Researcher: The target is an acyl-CoA thioesterase from Pseudooceanicola pacificus: MHTHANPATPRLPSPARIARVGHIPRKGHPMTDQPGTETLRTYVQPWHCDEMGHMNVRHYLGMFDDAAFVMLAMIGHRTDENFGWADVQHTIRYLAEAERGTPVAVRSELVKLGSKSVTVLHRMFDITTGTALAEAETVTVYFDLKARKAAAIPEAYRTALEALG

The starting design is a 70-residue minibinder: GEEDDRVVIIIRDGNETTIFNFFPGEDDDLEEFFRENVRKYLKKFIKGKLRRVERFRFDGVDYIIFDFKD

Folding the sequences together gives this model.
Amino acid sequence: MHTHANPATPRLPSPARIARVGHIPRKGHPMTDQPGTETLRTYVQPWHCDEMGHMNVRHYLGMFDDAAFVMLAMIGHRTDENFGWADVQHTIRYLAEAERGTPVAVRSELVKLGSKSVTVLHRMFDITTGTALAEAETVTVYFDLKARKAAAIPEAYRTALEALG
Amino acid sequence: GEEDDRVVIIIRDGNETTIFNFFPGEDDDLEEFFRENVRKYLKKFIKGKLRRVERFRFDGVDYIIFDFKD
Repeated sequence: MHTHANPATPRLPSPARIARVGHIPRKGHPMTDQPGTETLRTYVQPWHCDEMGHMNVRHYLGMFDDAAFVMLAMIGHRTDENFGWADVQHTIRYLAEAERGTPVAVRSELVKLGSKSVTVLHRMFDITTGTALAEAETVTVYFDLKARKAAAIPEAYRTALEALG
Repeated sequence: GEEDDRVVIIIRDGNETTIFNFFPGEDDDLEEFFRENVRKYLKKFIKGKLRRVERFRFDGVDYIIFDFKD
């Protein structure tokens, strides 16, 4: 595994969820009816955006990378000097612009599980409207870091990946 | 140690971007997977209009970007 960009340095929380409404809208499909598992929930921050207030394409990629990292943690992967995961392919589709202040979520769904590789579809959407913002299909290989070779995915990880939905 | 000869192939077609990462670690199965999938993707776009090919090297990594008309 090679490409982990750090998120921006944390600072004091932005204006929190001081909810002036105090309730959650009930219309539309519940998010739990969507395929996969939620792997990220965040906001489009002002520093993610260009002068027009639209999130820059690179931050879509950053959010997908964060979601993938959360997914690996959820299946039980921890930093390991002997084994890691390497992304060998990403297919990203940009479906709609995301405005400054948009609350977004990513759900991650297992597409295919091979002997040494896994394919996952990440769907990014606007939490309040349900609008699909982007999708990323990622092929990731389990990798023996010392032998520099793809390795068979251990059974425990296979079981956890299948549970993603 | 020296450059790893990592190759990143980026294929842009409209609102879709595909990125392949080729690692020069010598796993024959992984190399065959890479060749098959890159070739398959390029054939998929042969009928489209290739607009531009850009090649550059940055931080020890070779990049090849194929831009197609959407």

How does it sit?

Modeller: Every structure and outcome here is computed, not measured, with binding judged from a model's assessment of each interface. The binder's second strand and adjoining loop pair with the target's V88 to Y94 stretch through backbone hydrogen bonds. Binder F33 rests against target V88 and V139, and binder D29 forms a salt bridge with target K116.

Researcher: The first trial changes binder I to H at position 19, F to M at 20, N to R at 21 and N to K at 37. The old residues meet target H90, Q89, D87/V88 and, faintly, Q89, respectively. Does this improve complementarity?

Modeller: No, predicted binding worsens, and the model cannot place the binder reliably. Altering consecutive pairing residues may unsettle the strand.

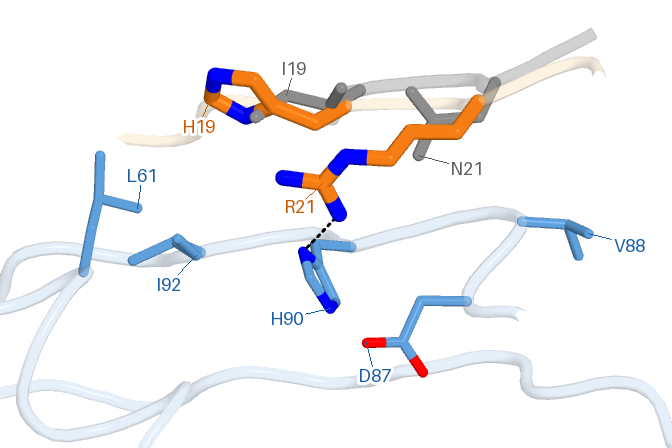
I to H at position 19 and N to R at 21 near target V88 and H90, with old side chains gray, new ones orange and target residues blue. In every panel, a dashed line is a polar contact in that particular model; a bond that most other predictions lack is treated as absent in the text.

Researcher: Take T to I at position 17 and L to M at 30. T17 bonds to target I92 through its backbone; L30 grazes target V88, V141 and F143. Worth pursuing?

Modeller: Yes, it is predicted to bind better and becomes the working design. The pose shifts: I17 adds contact with target A19, V21 and Y94, while M30 settles against target V88, V141, F143 and A150. Either could help by burying more nonpolar surface.

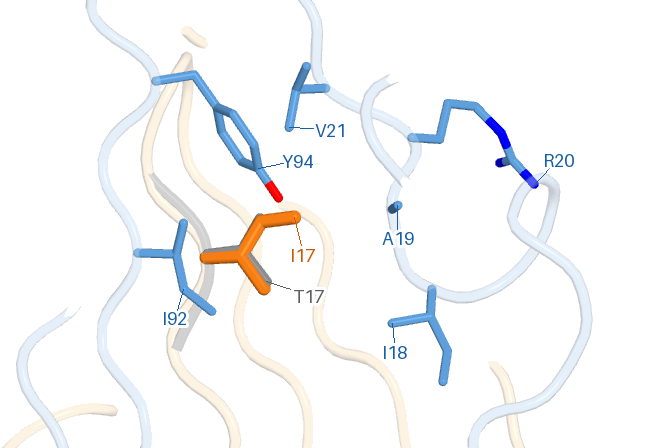
T to I at position 17, near target A19, V21 and Y94.

Researcher: Consider R to D at position 12 and I to K at 19. R12 bonds to the backbone of target R17 and lies against target R20; I19 pairs with target H90. Improvement or liability?

Modeller: A large predicted liability, with no dependable placement. D12 may be too short for arginine's bond, and K19 probably puts charge where nonpolar packing is favored.

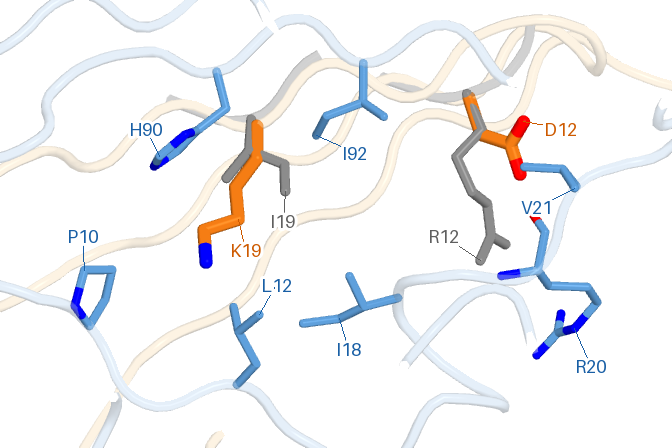
R to D at position 12 and I to K at 19, near target R20 and H90.

Researcher: Give me a call on E to F at position 16, F to M at 20, E to P at 26 and D to S at 27. E16 salt-bridges target R93, F20 touches target Q89, E26 brushes target R148, and D27 meets target K149 and A150. Keep, cut or indifferent?

Modeller: Cut; predicted binding worsens sharply, and the placement is uncertain. Removing acids near basic target residues may contribute, but the changes cannot be separated.

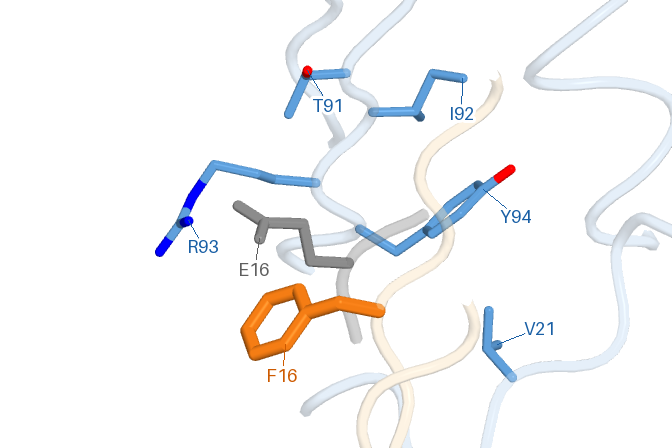
E to F at position 16, near target T91 and R93.

Researcher: What about R to E at position 12, E to R at 16, Y to R at 41 and I to M at 65? R12 and E16 sit as before, Y41 hydrogen-bonds to target Q89, and I65 skims target R17. Affinity up or down?

Modeller: Down, in the prediction. E12 touches target V21 instead, R41 loses the hydrogen bond, and M65 stays marginal. R16 faces target R93, plausibly turning attraction into repulsion.

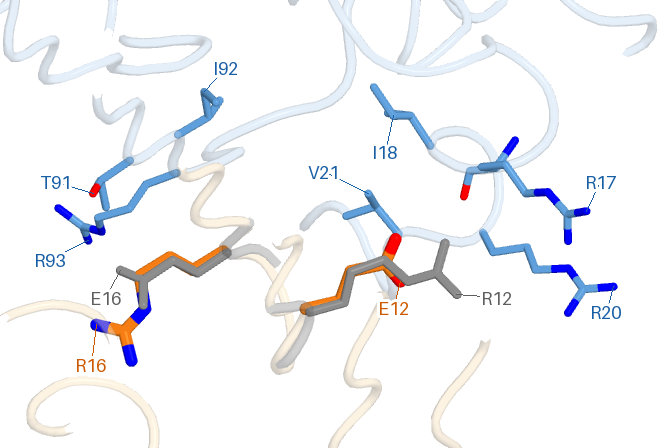
E to R at position 16 and R to E at 12, near target R93 and V21.

Researcher: I only have budget for improvements. Does E to L at position 26, which hardly reaches target R148, qualify?

Modeller: It qualifies; predicted binding goes up, so it is carried forward. L26 lies against target V88 and V141. Covering this hydrophobic patch apparently outweighs losing binder D27's contacts and binder D29's salt bridge.

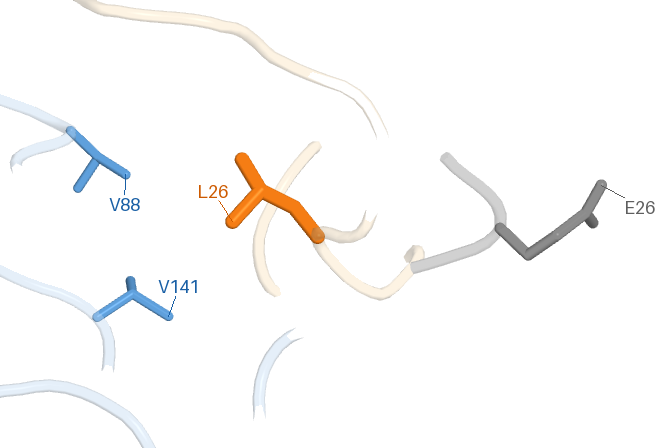
E to L at position 26, near target V88 and V141.

Researcher: Try I to T at position 17 and N to H at 21. I17 touches target A19, V21 and Y94; N21 meets target L12, D87 and V88. Better complementarity?

Modeller: No, modelled binding worsens. T17 keeps only its backbone bond. H21 reaches target P10 but loses the bond to target D87, and binder L26 leaves its patch. Reduced packing may be responsible.

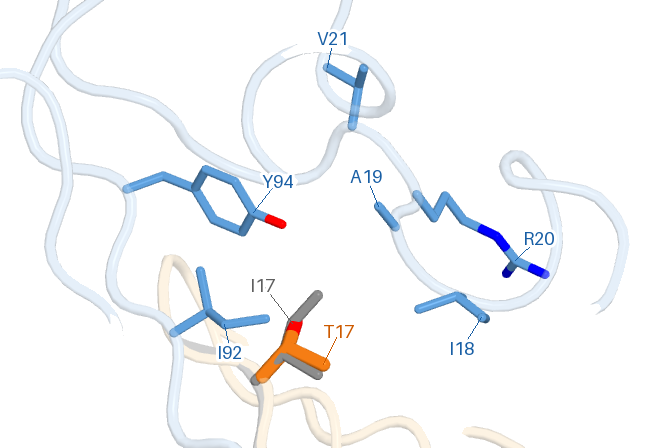
I to T at position 17, near target V21 and I92.

Researcher: Now combine I to T at position 17 and N to H at 21 with R to D at 6 and F to E at 58. R6 touches target P10; F58 has no stable partner. Worth pursuing?

Modeller: Yes, it is predicted to bind better, and all four enter the working design. H21 lies along target P10, R11 and L12, D6 makes no lasting contact, and E58 salt-bridges target R17. The changes at 6 and 58 together reverse the previous result, most plausibly through that bridge.

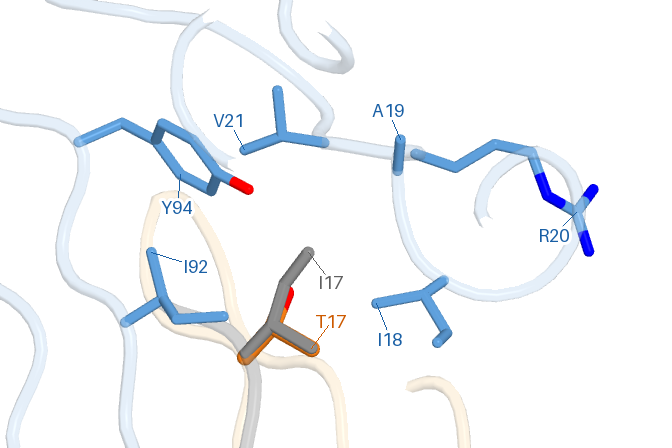
I to T at position 17, near target I92 and Y94.

Researcher: Take D to K at position 5, R to L at 12, H to Q at 21 and F to Y at 23. D5 is free, R12 and H21 sit as described, and F23 touches target P10, A86, V88 and F143. Improvement or liability?

Modeller: A predicted liability. The pose shifts, K5 stays free, L12 loses arginine's bond and Q21 keeps only backbone pairing. Y23 bonds to target A8 but leaves target V88 and F143, probably a poor exchange.

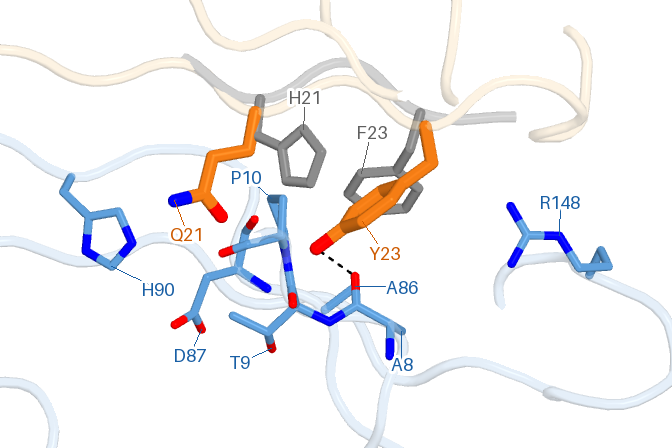
F to Y at position 23 and H to Q at 21, near target A8, P10 and A86.

Researcher: Your call on N to M at position 15 and E to Y at 16? N15 bonds to and rests against target Y94; E16 touches target T91 and R93.

Modeller: Cut; predicted binding falls steeply. Both new residues lean on target R93. M15 retains backbone pairing but cannot make asparagine's side-chain hydrogen bond, which may matter alongside the lost acid.

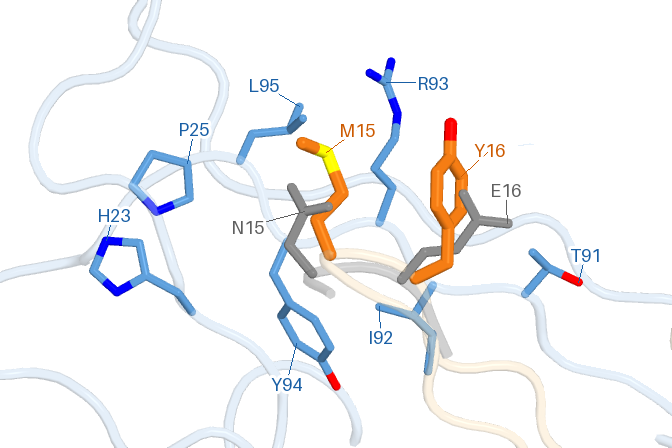
N to M at position 15 and E to Y at 16, near target R93 and Y94.

Researcher: Do M to I at position 30 and F to Y at 56 push affinity up or down? M30 touches target K116 and V141; F56 lies against target R17.

Modeller: Down, by the model. I30 keeps the same partners, while Y56 leaves target R17 and only brushes target R11. That lost packing is a possible cause.

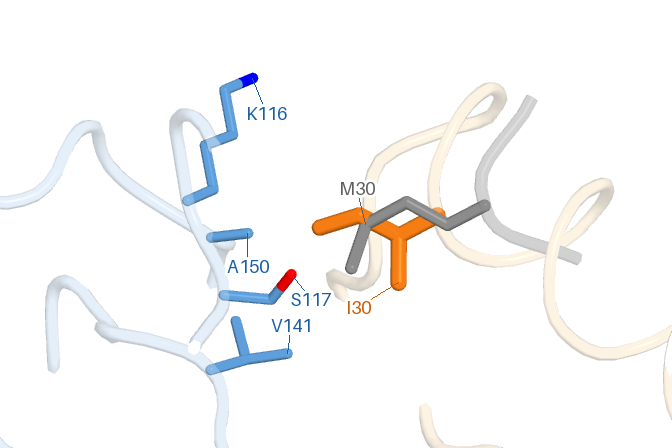
M to I at position 30, near target K116 and V141.

Researcher: Do N to D at position 15 and E to R at 58 earn my budget? The old residues engage target Y94 and R17, respectively.

Modeller: They don't; predicted binding drops greatly, and the pose shifts. D15 keeps only backbone pairing, probably because aspartate lacks asparagine's hydrogen-bond donor. R58 loses the bridge and may be repelled by target R17.

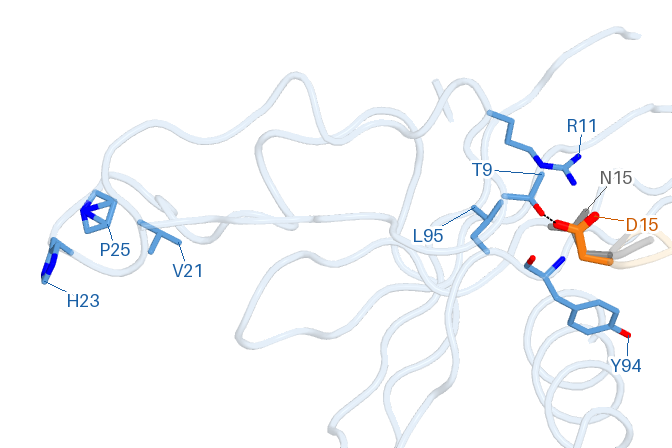
N to D at position 15, near target Y94.

Researcher: Consider F to L at position 34 and I to E at 46. F34 touches target V88 and V139; I46 has no steady partner. Better complementarity?

Modeller: Yes, predicted binding improves, and both are kept. L34 touches just target V88, and E46 stays free. Binder H21 gains contact with target V88, and binder T18 and Y41 with target T91. The smaller leucine may allow closer seating, though neither change is isolated.

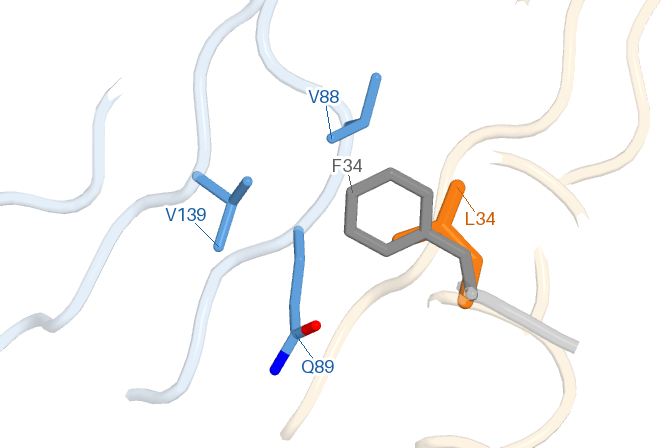
F to L at position 34, near target V88 and V139.

Researcher: Is V to R at position 8 with E to S at 58 worth pursuing? V8 skims target L12 and P13; E58 bridges to target R17.

Modeller: No, it is predicted to bind far worse. Neither new residue holds a contact, and the pose shifts. Losing the bridge is again a suspect, although again another change accompanies it.

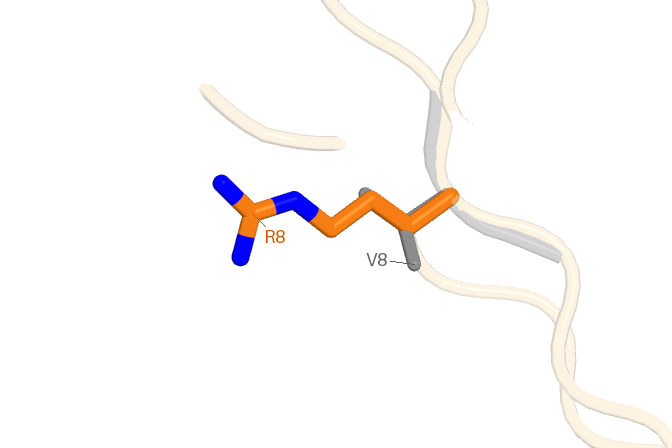
V to R at position 8, with no target residue close enough to draw.

Researcher: Try G to A at position 14 and L to V at 34. G14 grazes target V21 to H23; L34 touches target V88. Improvement or liability?

Modeller: A liability, as modelled. A14 remains marginal and V34 still meets target V88, so these contacts explain little. The loop may need glycine's flexibility, or valine may suit the helix poorly.

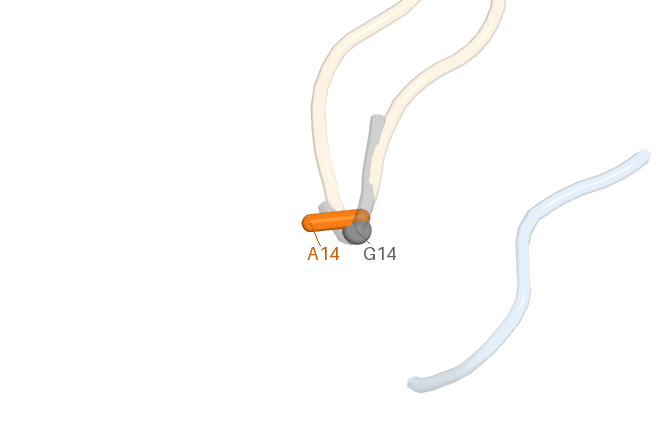
G to A at position 14, with no target residue close enough to draw.

Researcher: Keep, cut or indifferent on E to D at position 58, the partner of target R17?

Modeller: Indifferent; predicted binding is about flat, so E58 stays. D58 makes the same bridge, suggesting that charge matters more than length.

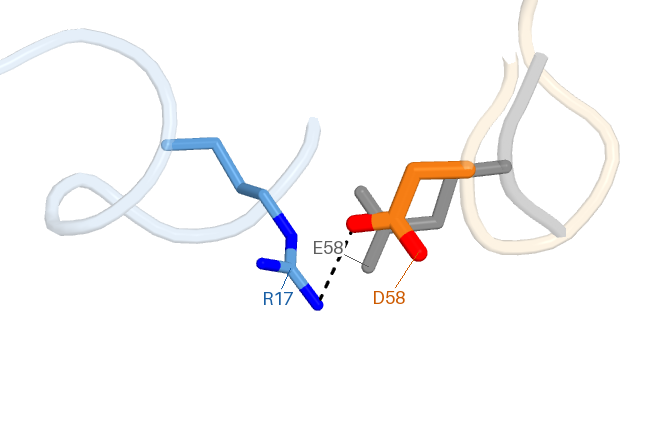
E to D at position 58, beside target R17.

Researcher: What about G to L at position 14 and L to Q at 34, from the same surroundings near target H23 and V88? Up or down?

Modeller: Predicted affinity goes down. L14 only brushes target H23. Q34 swaps packing against target V88 for a hydrogen bond to its backbone, and binder N37 loses its bond to target Q89. Either lost glycine or added polarity could be responsible.

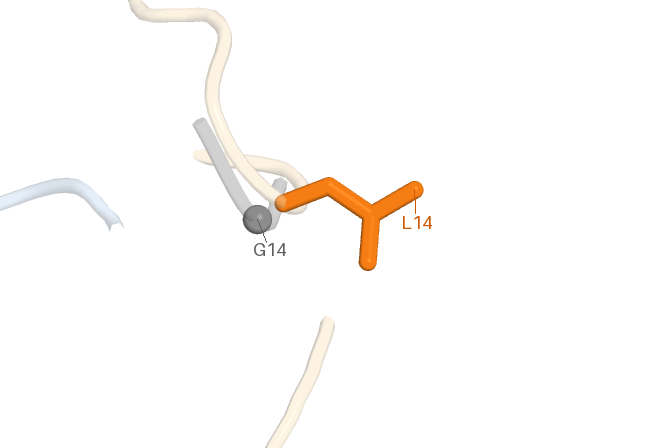
G to L at position 14, with no target residue close enough to draw.

Researcher: Do P to K at position 24 and Y to S at 63 qualify for my budget? P24 skims target F143 and R148; Y63 rests on target P13.

Modeller: They don't; predicted binding is essentially flat. K24 stays peripheral and S63 scarcely reaches target P13, but binder F56 gains contact there, perhaps compensating.

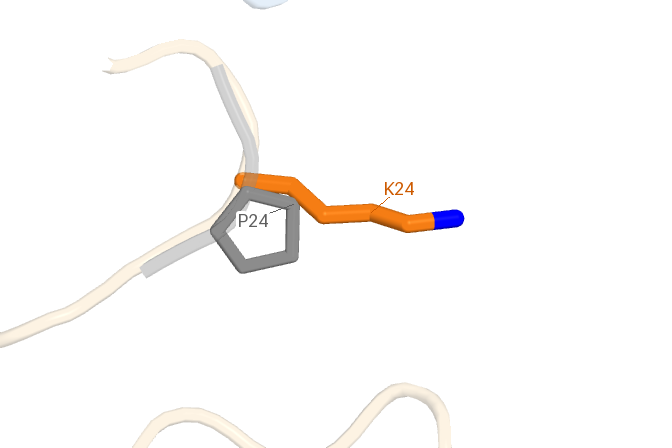
P to K at position 24, with no target residue close enough to draw.

Researcher: Which design is best overall?

Modeller: The working design from trial 13: GEEDDDVVIIIRDGNETTIFHFFPGLDDDMEEFLRENVRKYLKKFEKGKLRRVERFREDGVDYIIFDFKD

It carries D6, H21, L26, M30, L34, E46 and E58, and is predicted to bind far better than the start, with a confidently modelled interface.

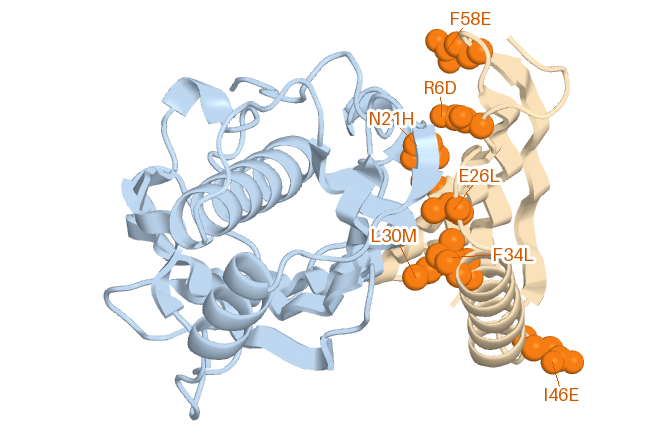
The final complex, target pale blue and binder pale orange, with side chains that differ from the start as orange spheres.

Researcher: What does this target want from a binder?

Modeller: The predictions favor backbone pairing from binder positions 15 to 21 along target V88 to Y94, with N15's extra hydrogen bond and a nonpolar I19. They favor hydrophobic side chains at binder 23, 26, 30, 33 and 34 over the patch around target V88, V139, V141 and F143. Around target R17, they favor an acid at binder 58, with binder R12 and F56 retained.

They disfavor polar replacements on that patch, positive charge at binder 16, 19 or 58, and replacing binder G14 or N15. Those warnings come from combined changes, so they are less certain than the predicted gain from leucine at position 26.